A Minibinder for a Red Algal Thiamine Biosynthesis Protein

The target was a thiamine biosynthesis protein from Rhodophyta, with the sequence: MQVLRTIDTNITIEVNGEPFLCTIRFYKWALNDLIEYLNFDKNLILIEYNNKVIDTLSLKNILLQDQDKIEIITLVGGGI

The starting design was a minibinder of 70 residues: QNFLSPEEEAAREARIARNVRIVIEYLRSQGYSGFTSEQLDDEGTVLITGRRRGSNRPPRRWIMRDPALQ

The predicted pose of the binder on its target:
């Protein structure tokens, strides 16, 4: 018997005001996966997830959902 | 492109202002107050200063950028 459901799940999120299409074949993206895909240095950014600033320790625990809104801001402190 | 439509300029300004609010709110939660902000360029680079509460030390400085404008 071949009961095979291969479902590509697409979600659309908003990153810095622009739509971003996530194609999910086997895993849901965590917010951490998005940040790594976009190649940001986690030490140099501030992240707002759905209007709430989150810390970097939470990135792996937040699963992206359709219509999520993410704002990524570079913030570099200069005691210099 | 050296020129933006009025609509594009308004959207850019709104985005910069929102980002400044987000950063100041975060820094306030980290114990800073007395904030100033100064936009340094048209690309959304903002200088933010703030003073740690109860301190006589000089204000601390941060550079905020919007990476979408890279």
């Amino acid at each position: 018997m071949q009961v095979l459901r291969t479902i590509d799940t697409n979600i659309t999120i908003e990153v810095n005001g622009e739509p971003f299409l996530c194609t999910i074949r086997f895993y849901k993206w965590a917010l951490n996966d998005l940040i790594e895909y976009l190649n940001f240095d986690k030490n140099l950014i501030l992240i707002e997830y759905n209007n709430k600033v989150i810390d970097t320790l939470s990135l792996k625990n937040i699963l992206l959902q359709d219509q999520d809104k993410i704002e990524i801001i570079t913030l570099v402190g200069g005691g210099i | 492109q050296n020129f933006l439509s009025p609509e594009e300029e308004a959207a850019r300004e709104a985005r910069i202002a929102r980002n400044v609010r987000i950063v100041i709110e975060y820094l306030r939660s980290q114990g800073y107050s007395g904030f100033t902000s100064e936009q340094l360029d048209d690309e959304g680079t903002v200088l933010i200063t703030g003073r740690r509460r109860g301190s006589n030390r000089p204000p601390r400085r941060w550079i905020m950028r919007d990476p979408a404008l890279q």

Every structure and binding outcome described here was computed, and none was measured.

The site lay along the target's last strand and its glycine-rich tail. The binder's third strand ran beside them, with R61, I63 and R65 forming backbone hydrogen bonds to the target's G78, V76 and T74. From the binder's first helix, N19, I22, V23 and Y26 covered a nonpolar patch made of the target's L46, I73 and L75, while R15 and R18 formed salt bridges with the target's E71 and E48. Each mutant was made from, and compared with, the incumbent, meaning the best design up to that point.

1. R15H and R18Q, both in the first helix, were predicted to make binding no different. Both salt bridges disappeared. H15 still lay against the target's N16 and hydrogen-bonded to its E71, whereas Q18 only grazed E48 and gave up the bond to N51. Elsewhere, the binder's N19 met the target's E71, and D66 bonded to the target's N16. Neutral polar contacts apparently could stand in for the charge pairs. The starting design remained the incumbent.

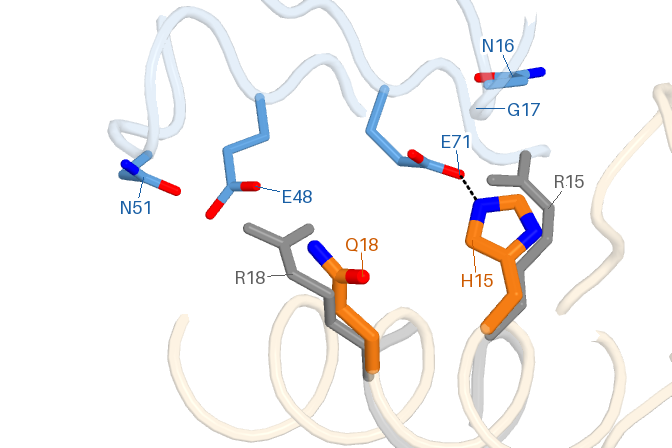
R15H and R18Q beside the target's N16, E48, N51 and E71, with old side chains gray, new ones orange and target residues blue. Here and below, any dashes link polar atoms that lie close in one sampled model; the text counts only contacts that most of the models share.

2. For I22R with V23W, the computed verdict was a probable large loss of affinity. The original helix residues had both rested on the target's I73, with I22 also reaching E48 and V23 reaching L75. The mutant could not be placed on the target with confidence, so its contacts were unknown. A charge and a bulky ring may have been hard to fit where compact nonpolar groups had been, but neither could be blamed separately. Both were discarded.

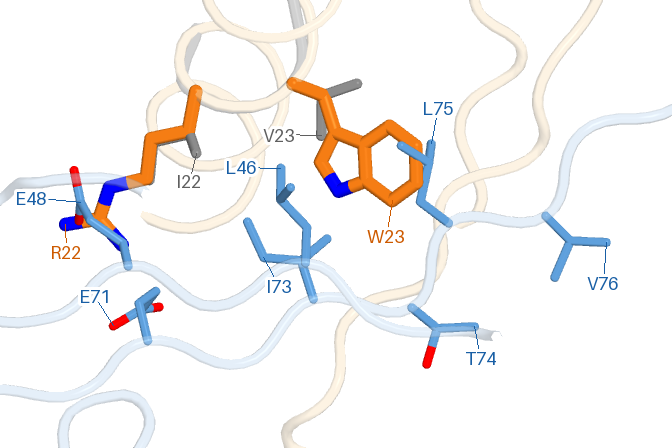
I22R and V23W, laid onto the earlier design's pose, near the target's L46, E48, I73 and L75.

3. Binding after Y26K was predicted to be far worse than that of the incumbent. The tyrosine, farther along the same helix, had lain across the target's L46 and L75, and with lysine no reliable arrangement of the complex emerged. In this background, a flexible, charged chain seemed a poor replacement for a flat ring against leucines. Y26 stayed.

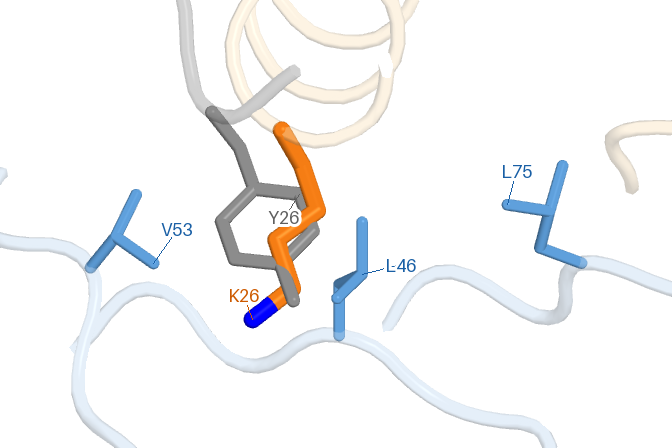
Y26K with the target's L46, V53 and L75.

4. R61H, in the third strand, probably made no difference to predicted binding. Histidine formed the same backbone hydrogen bond to the target's G78 as arginine had. Because that bond used main-chain atoms, the identity of the side chain plausibly mattered little. The substitution was not adopted.

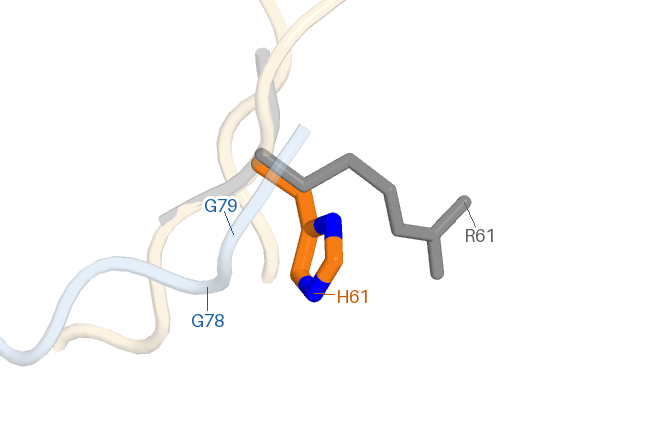
R61H next to the target's G78 and G79.

5. With Y26M, the binder was expected to bind far less tightly. Methionine kept contact with the target's L46 but not L75. The binder's I22 also came away from the target's I73, and W62 from V76, although N19 gained a hydrogen bond to E71. Nonpolar character alone was evidently not enough, and the ring may have helped to seat its neighbors. The incumbent stood.

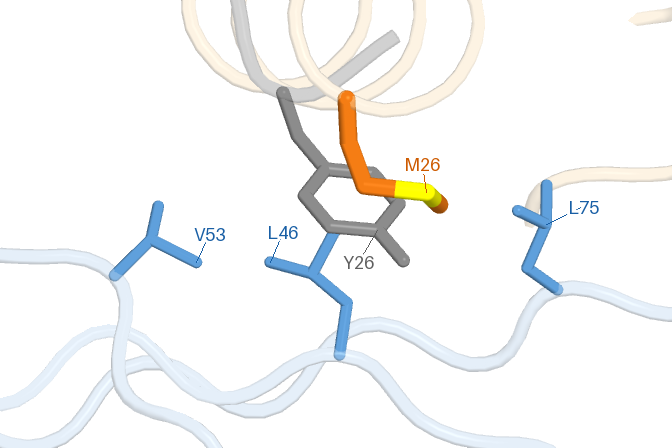
Y26M with the target's L46, V53 and L75.

6. On this prediction, D66L, in the loop after the third strand, made binding stronger. The aspartate had scarcely reached the target's N16, whereas leucine settled against it. The binder's L69 now met the target's V15, and N19 both touched and hydrogen-bonded to the target's E71, while R15 lost its bond to the backbone of N16. Removing a charge with no evident partner may have let the loop lie closer to the target. This mutant became the incumbent.

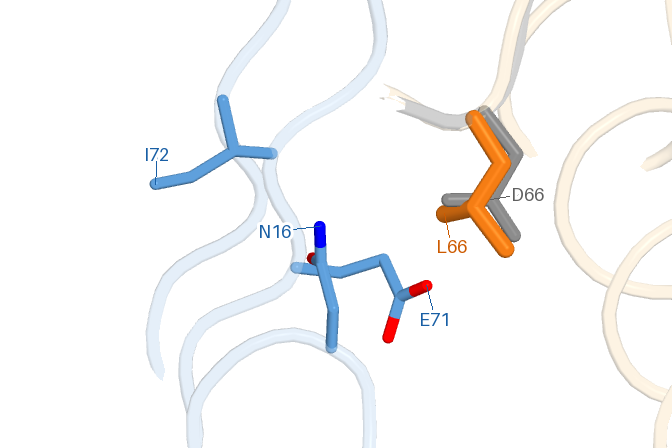
D66L near the target's N16, E71 and I72.

7. The computed reading of I22L with Y26K was a probable large drop in affinity. L22 stayed on the target's E48 but exchanged I73 for V53. K26 touched the target's L46, as tyrosine did in the new incumbent. The shift away from I73 and the loss of the ring could each have contributed, though the earlier result with Y26K made the lysine suspect. Neither was kept.

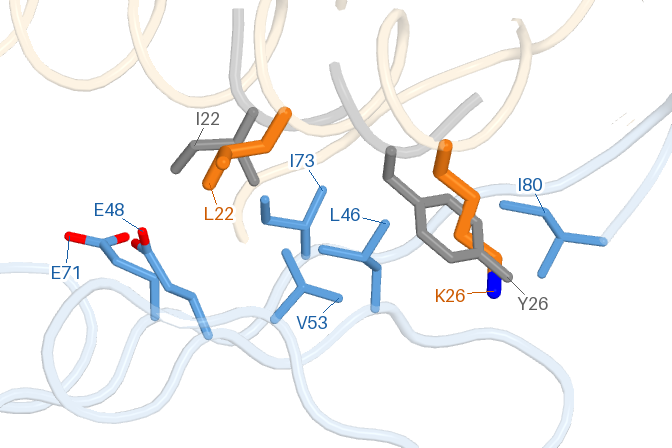
I22L and Y26K among the target's L46, E48, V53 and I73.

8. Predicted binding after Y26K and L69V fell far below that of the incumbent. K26 again touched the target's L46. In the binder's terminal loop, L69 had lain against the target's V15 and F40, and the shorter valine met V15, N16 and L38 instead. The binder's W62 lost the target's V76. Whatever valine did alone, it did not offset the likely cost of the lysine, and the pair was dropped.

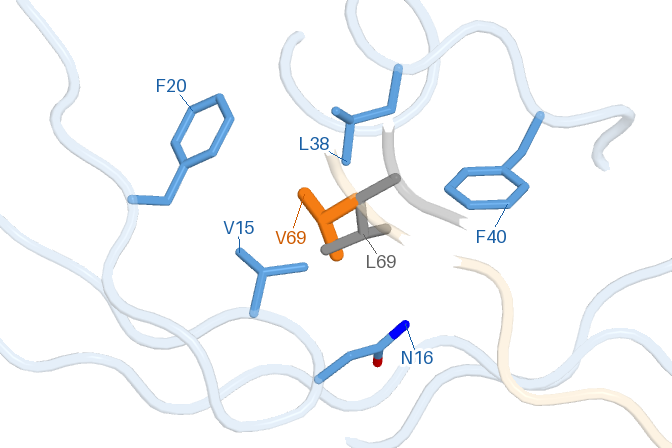
L69V among the target's V15, N16, L38 and F40.

9. N19A with S55T probably left predicted binding unchanged. In the helix, alanine kept N19's contact with the target's I73 but lost the interactions with E71. That glutamate instead gained a salt bridge from the binder's R18 and a contact from I22, which may have compensated. Loop position 55 had no lasting contact with the target as either serine or threonine. The incumbent was retained.

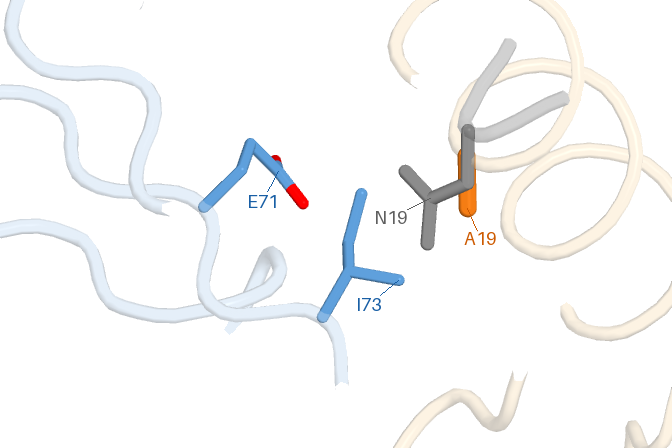
N19A beside the target's E71 and I73.

10. With Y26K alone, now on the D66L background, the binder was expected to bind much less tightly. Lysine and tyrosine both touched the target's L46, so the contacts did not explain the difference. A ring may have offered a broader and more rigid surface. The lysine by itself was thus sufficient for a large predicted loss, and it was rejected.

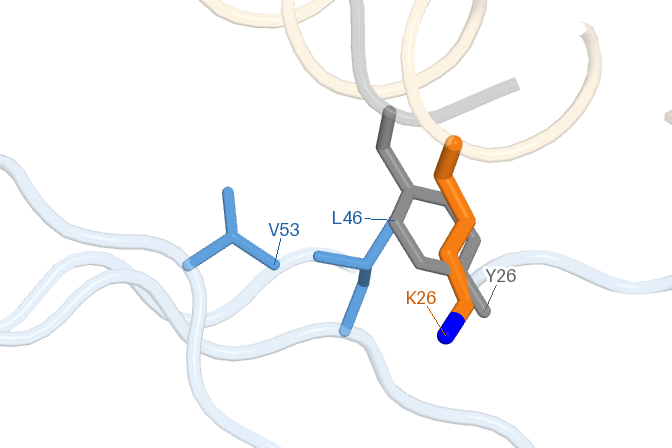
Y26K with the target's L46 and V53.

11. N19A combined with Y26K was predicted to make binding no different. A19 touched only the target's I73, and K26 touched L46. The binder's R15 gained contacts with the target's G17 and E71, and I22 with V53, while R18 lost its bond to N51 and V23 left I73. Since Y26K alone had fared so poorly, N19A appeared to cancel its cost, perhaps because the small alanine let the helix settle differently. The value of the ring therefore seemed to depend on the rest of the helix. The incumbent did not change.

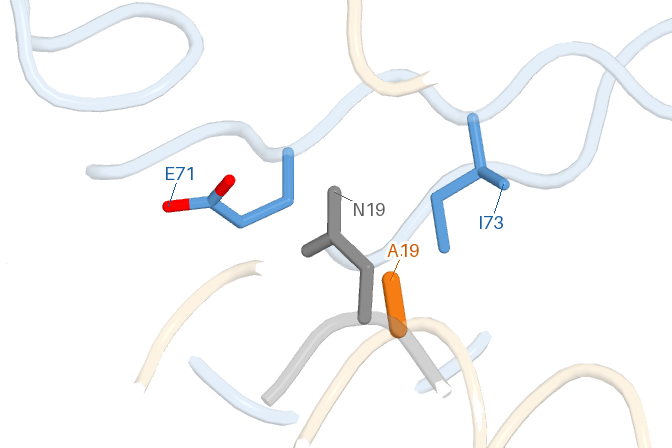
N19A beside the target's E71 and I73.

12. For R18L with N19L, the calculation pointed to a large loss of affinity. L18 gave up the salt bridge to the target's E48 and the hydrogen bond to N51, and only brushed E71. L19 still lay against E71 and I73 but could not donate a hydrogen bond. Earlier mutants had shed these bonds at no net cost, so their absence was an incomplete explanation. More likely, bulky nonpolar groups suited this acidic edge poorly, although the two leucines were not tested apart. Both were discarded.

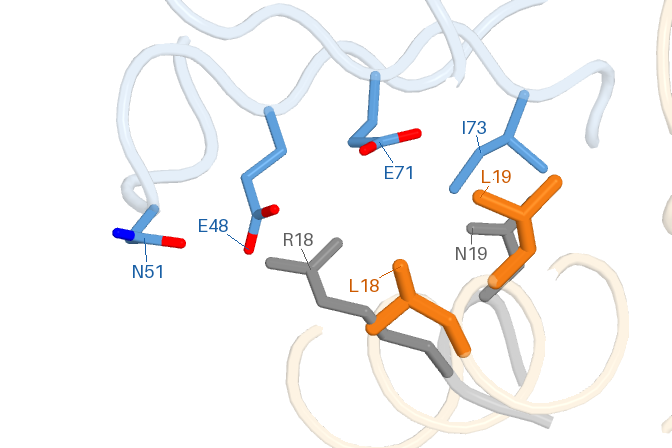
R18L and N19L near the target's E48, N51, E71 and I73.

13. Binding after E7Y and N19R was predicted to be worse than that of the incumbent. Position 7, early in the helix, made no persistent contact before or after. R19 kept the contact with the target's I73 and formed a salt bridge with E71, but the binder's R15 lost its own bridge to that residue. The arginines may have competed for the same carboxylate, though an indirect effect of E7Y could not be excluded. The pair was not kept.

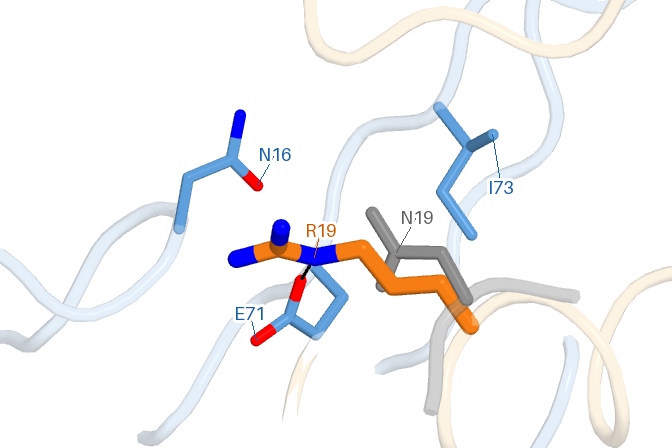
N19R near the target's N16, E71 and I73.

14. R57E with P67N, in the loops on either side of the third strand, probably improved predicted binding. E57 lost the arginine's hydrogen bond to the backbone of the target's I80 and made no steady replacement. P67 had rested against the target's F40 and I72. N67 kept F40 and hydrogen-bonded to T74, to the backbone of I72 and, through its own backbone, to N16. The binder's R60 engaged the target's G78, and R15 regained its bond to the backbone of N16, while W62 left V76. Unlike proline, asparagine can donate hydrogen bonds, which offered a plausible reason for the gain, but neither substitution was isolated. Both joined D66L in the new incumbent.

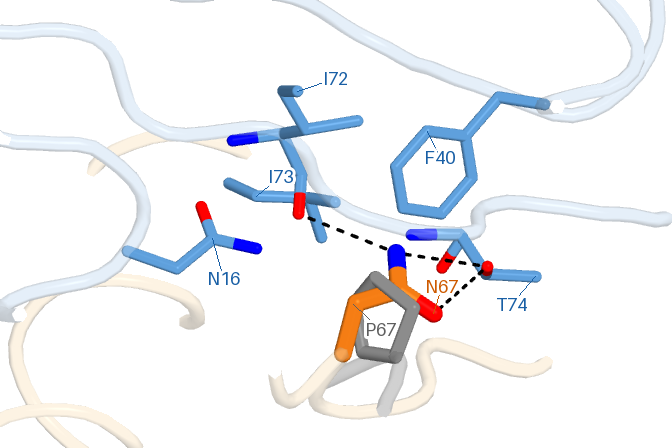
P67N among the target's N16, F40, I72 and T74.

15. With Y26F, the binder was expected to bind just as tightly. Tyrosine now lay against the target's L46 and V53, and phenylalanine did the same. The ring, rather than the hydroxyl, appeared to be the useful part. Y26 was retained.

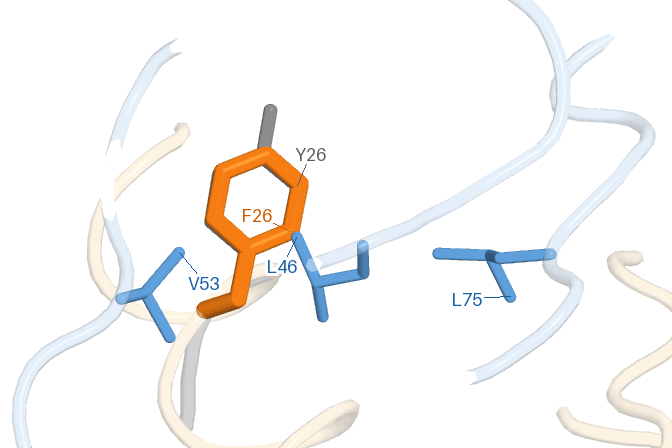
Y26F with the target's L46, V53 and L75.

16. On this prediction, I22L with R60E made binding weaker. Leucine preserved the contacts with the target's E48 and I73. In the strand, R60 had bonded to the backbone of the target's G78 and lain along G78 and I80, whereas E60 bonded to and touched only G79. A looser hold on the tail, with a negative charge placed near the target's C-terminus, might explain the loss, but so might a subtly different fit of leucine. Neither was carried forward.

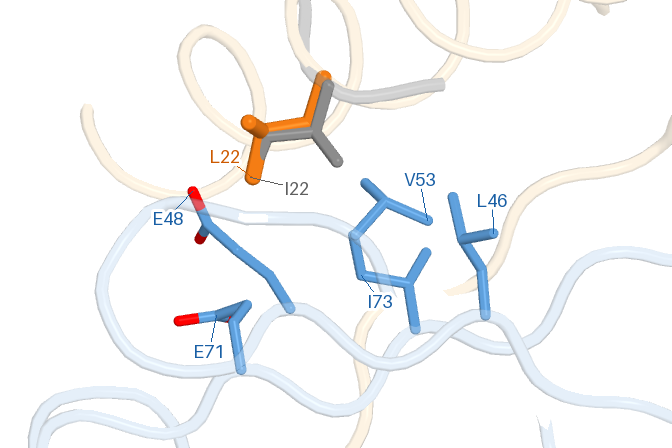
I22L among the target's L46, E48, V53, E71 and I73.

17. The computed verdict on Y26R was a probable large loss of affinity. Arginine kept the target's L46 but lost V53, and a new contact between the binder's L69 and the target's F20 did not make up for it. With N19 still present, another long, flexible side chain had apparently failed to replace the ring. The incumbent stood.

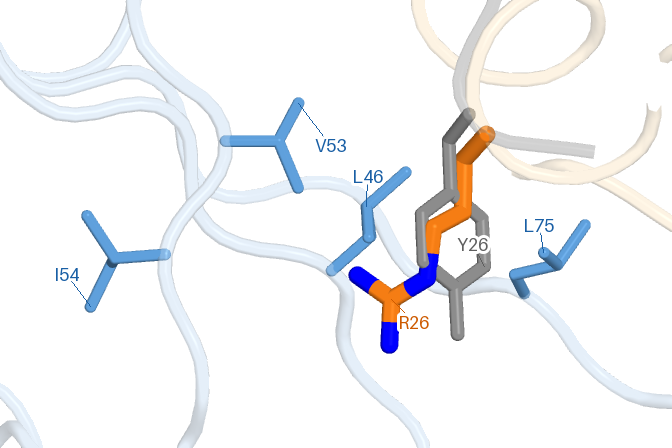
Y26R with the target's L46, V53, I54 and L75.

The best design overall was mutant 14, which carried R57E, D66L and P67N and was predicted to bind far better than the starting design, with a confidently modelled interface. Its sequence was: QNFLSPEEEAAREARIARNVRIVIEYLRSQGYSGFTSEQLDDEGTVLITGRRRGSNEPPRRWIMRLNALQ

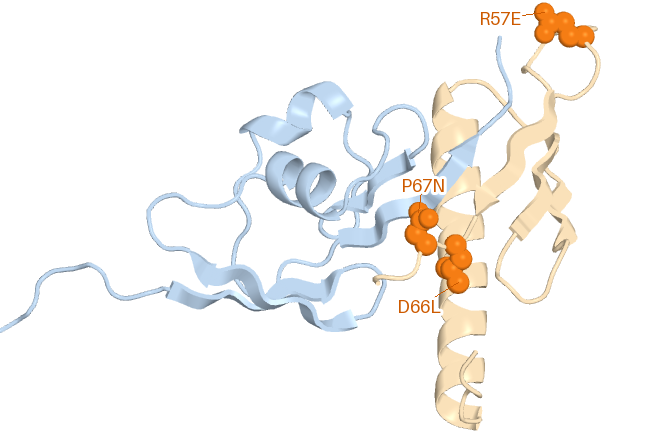
The whole final complex, with the target pale blue, the binder pale orange and side chains that differ from the start as orange spheres.

The predictions favored a binder that paired its backbone with the target's T74, V76 and G78 and covered the nonpolar patch beside them. Compact nonpolar residues at binder positions 22 and 23, supported by W62 and M64, covered the target's I73 and L75. Position 26, over the target's L46 and V53, called for an aromatic ring, either tyrosine or phenylalanine. Methionine, arginine and lysine were strongly disfavored there, except when lysine accompanied A19. Introducing arginine and tryptophan together at 22 and 23 was also best avoided.

Facing the target's E48, N51 and E71, the predictions favored polar residues, charged or neutral, at binder positions 15 and 18, and asparagine or alanine at 19. Mutants with leucines at both 18 and 19, or with a further arginine at 19, fared worse. Along the target's tail, binder position 61 accepted arginine or histidine, while arginine looked safer than glutamate at 60.

Both predicted gains involved the loop after the binder's strand. Leucine was preferred to aspartate at 66, although it made no steady contact in the final model. Asparagine at 67, tested only with R57E, supplied hydrogen bonds to the target's N16, I72 and T74, and the nonpolar L69 completed the interface against the target's V15 and L38.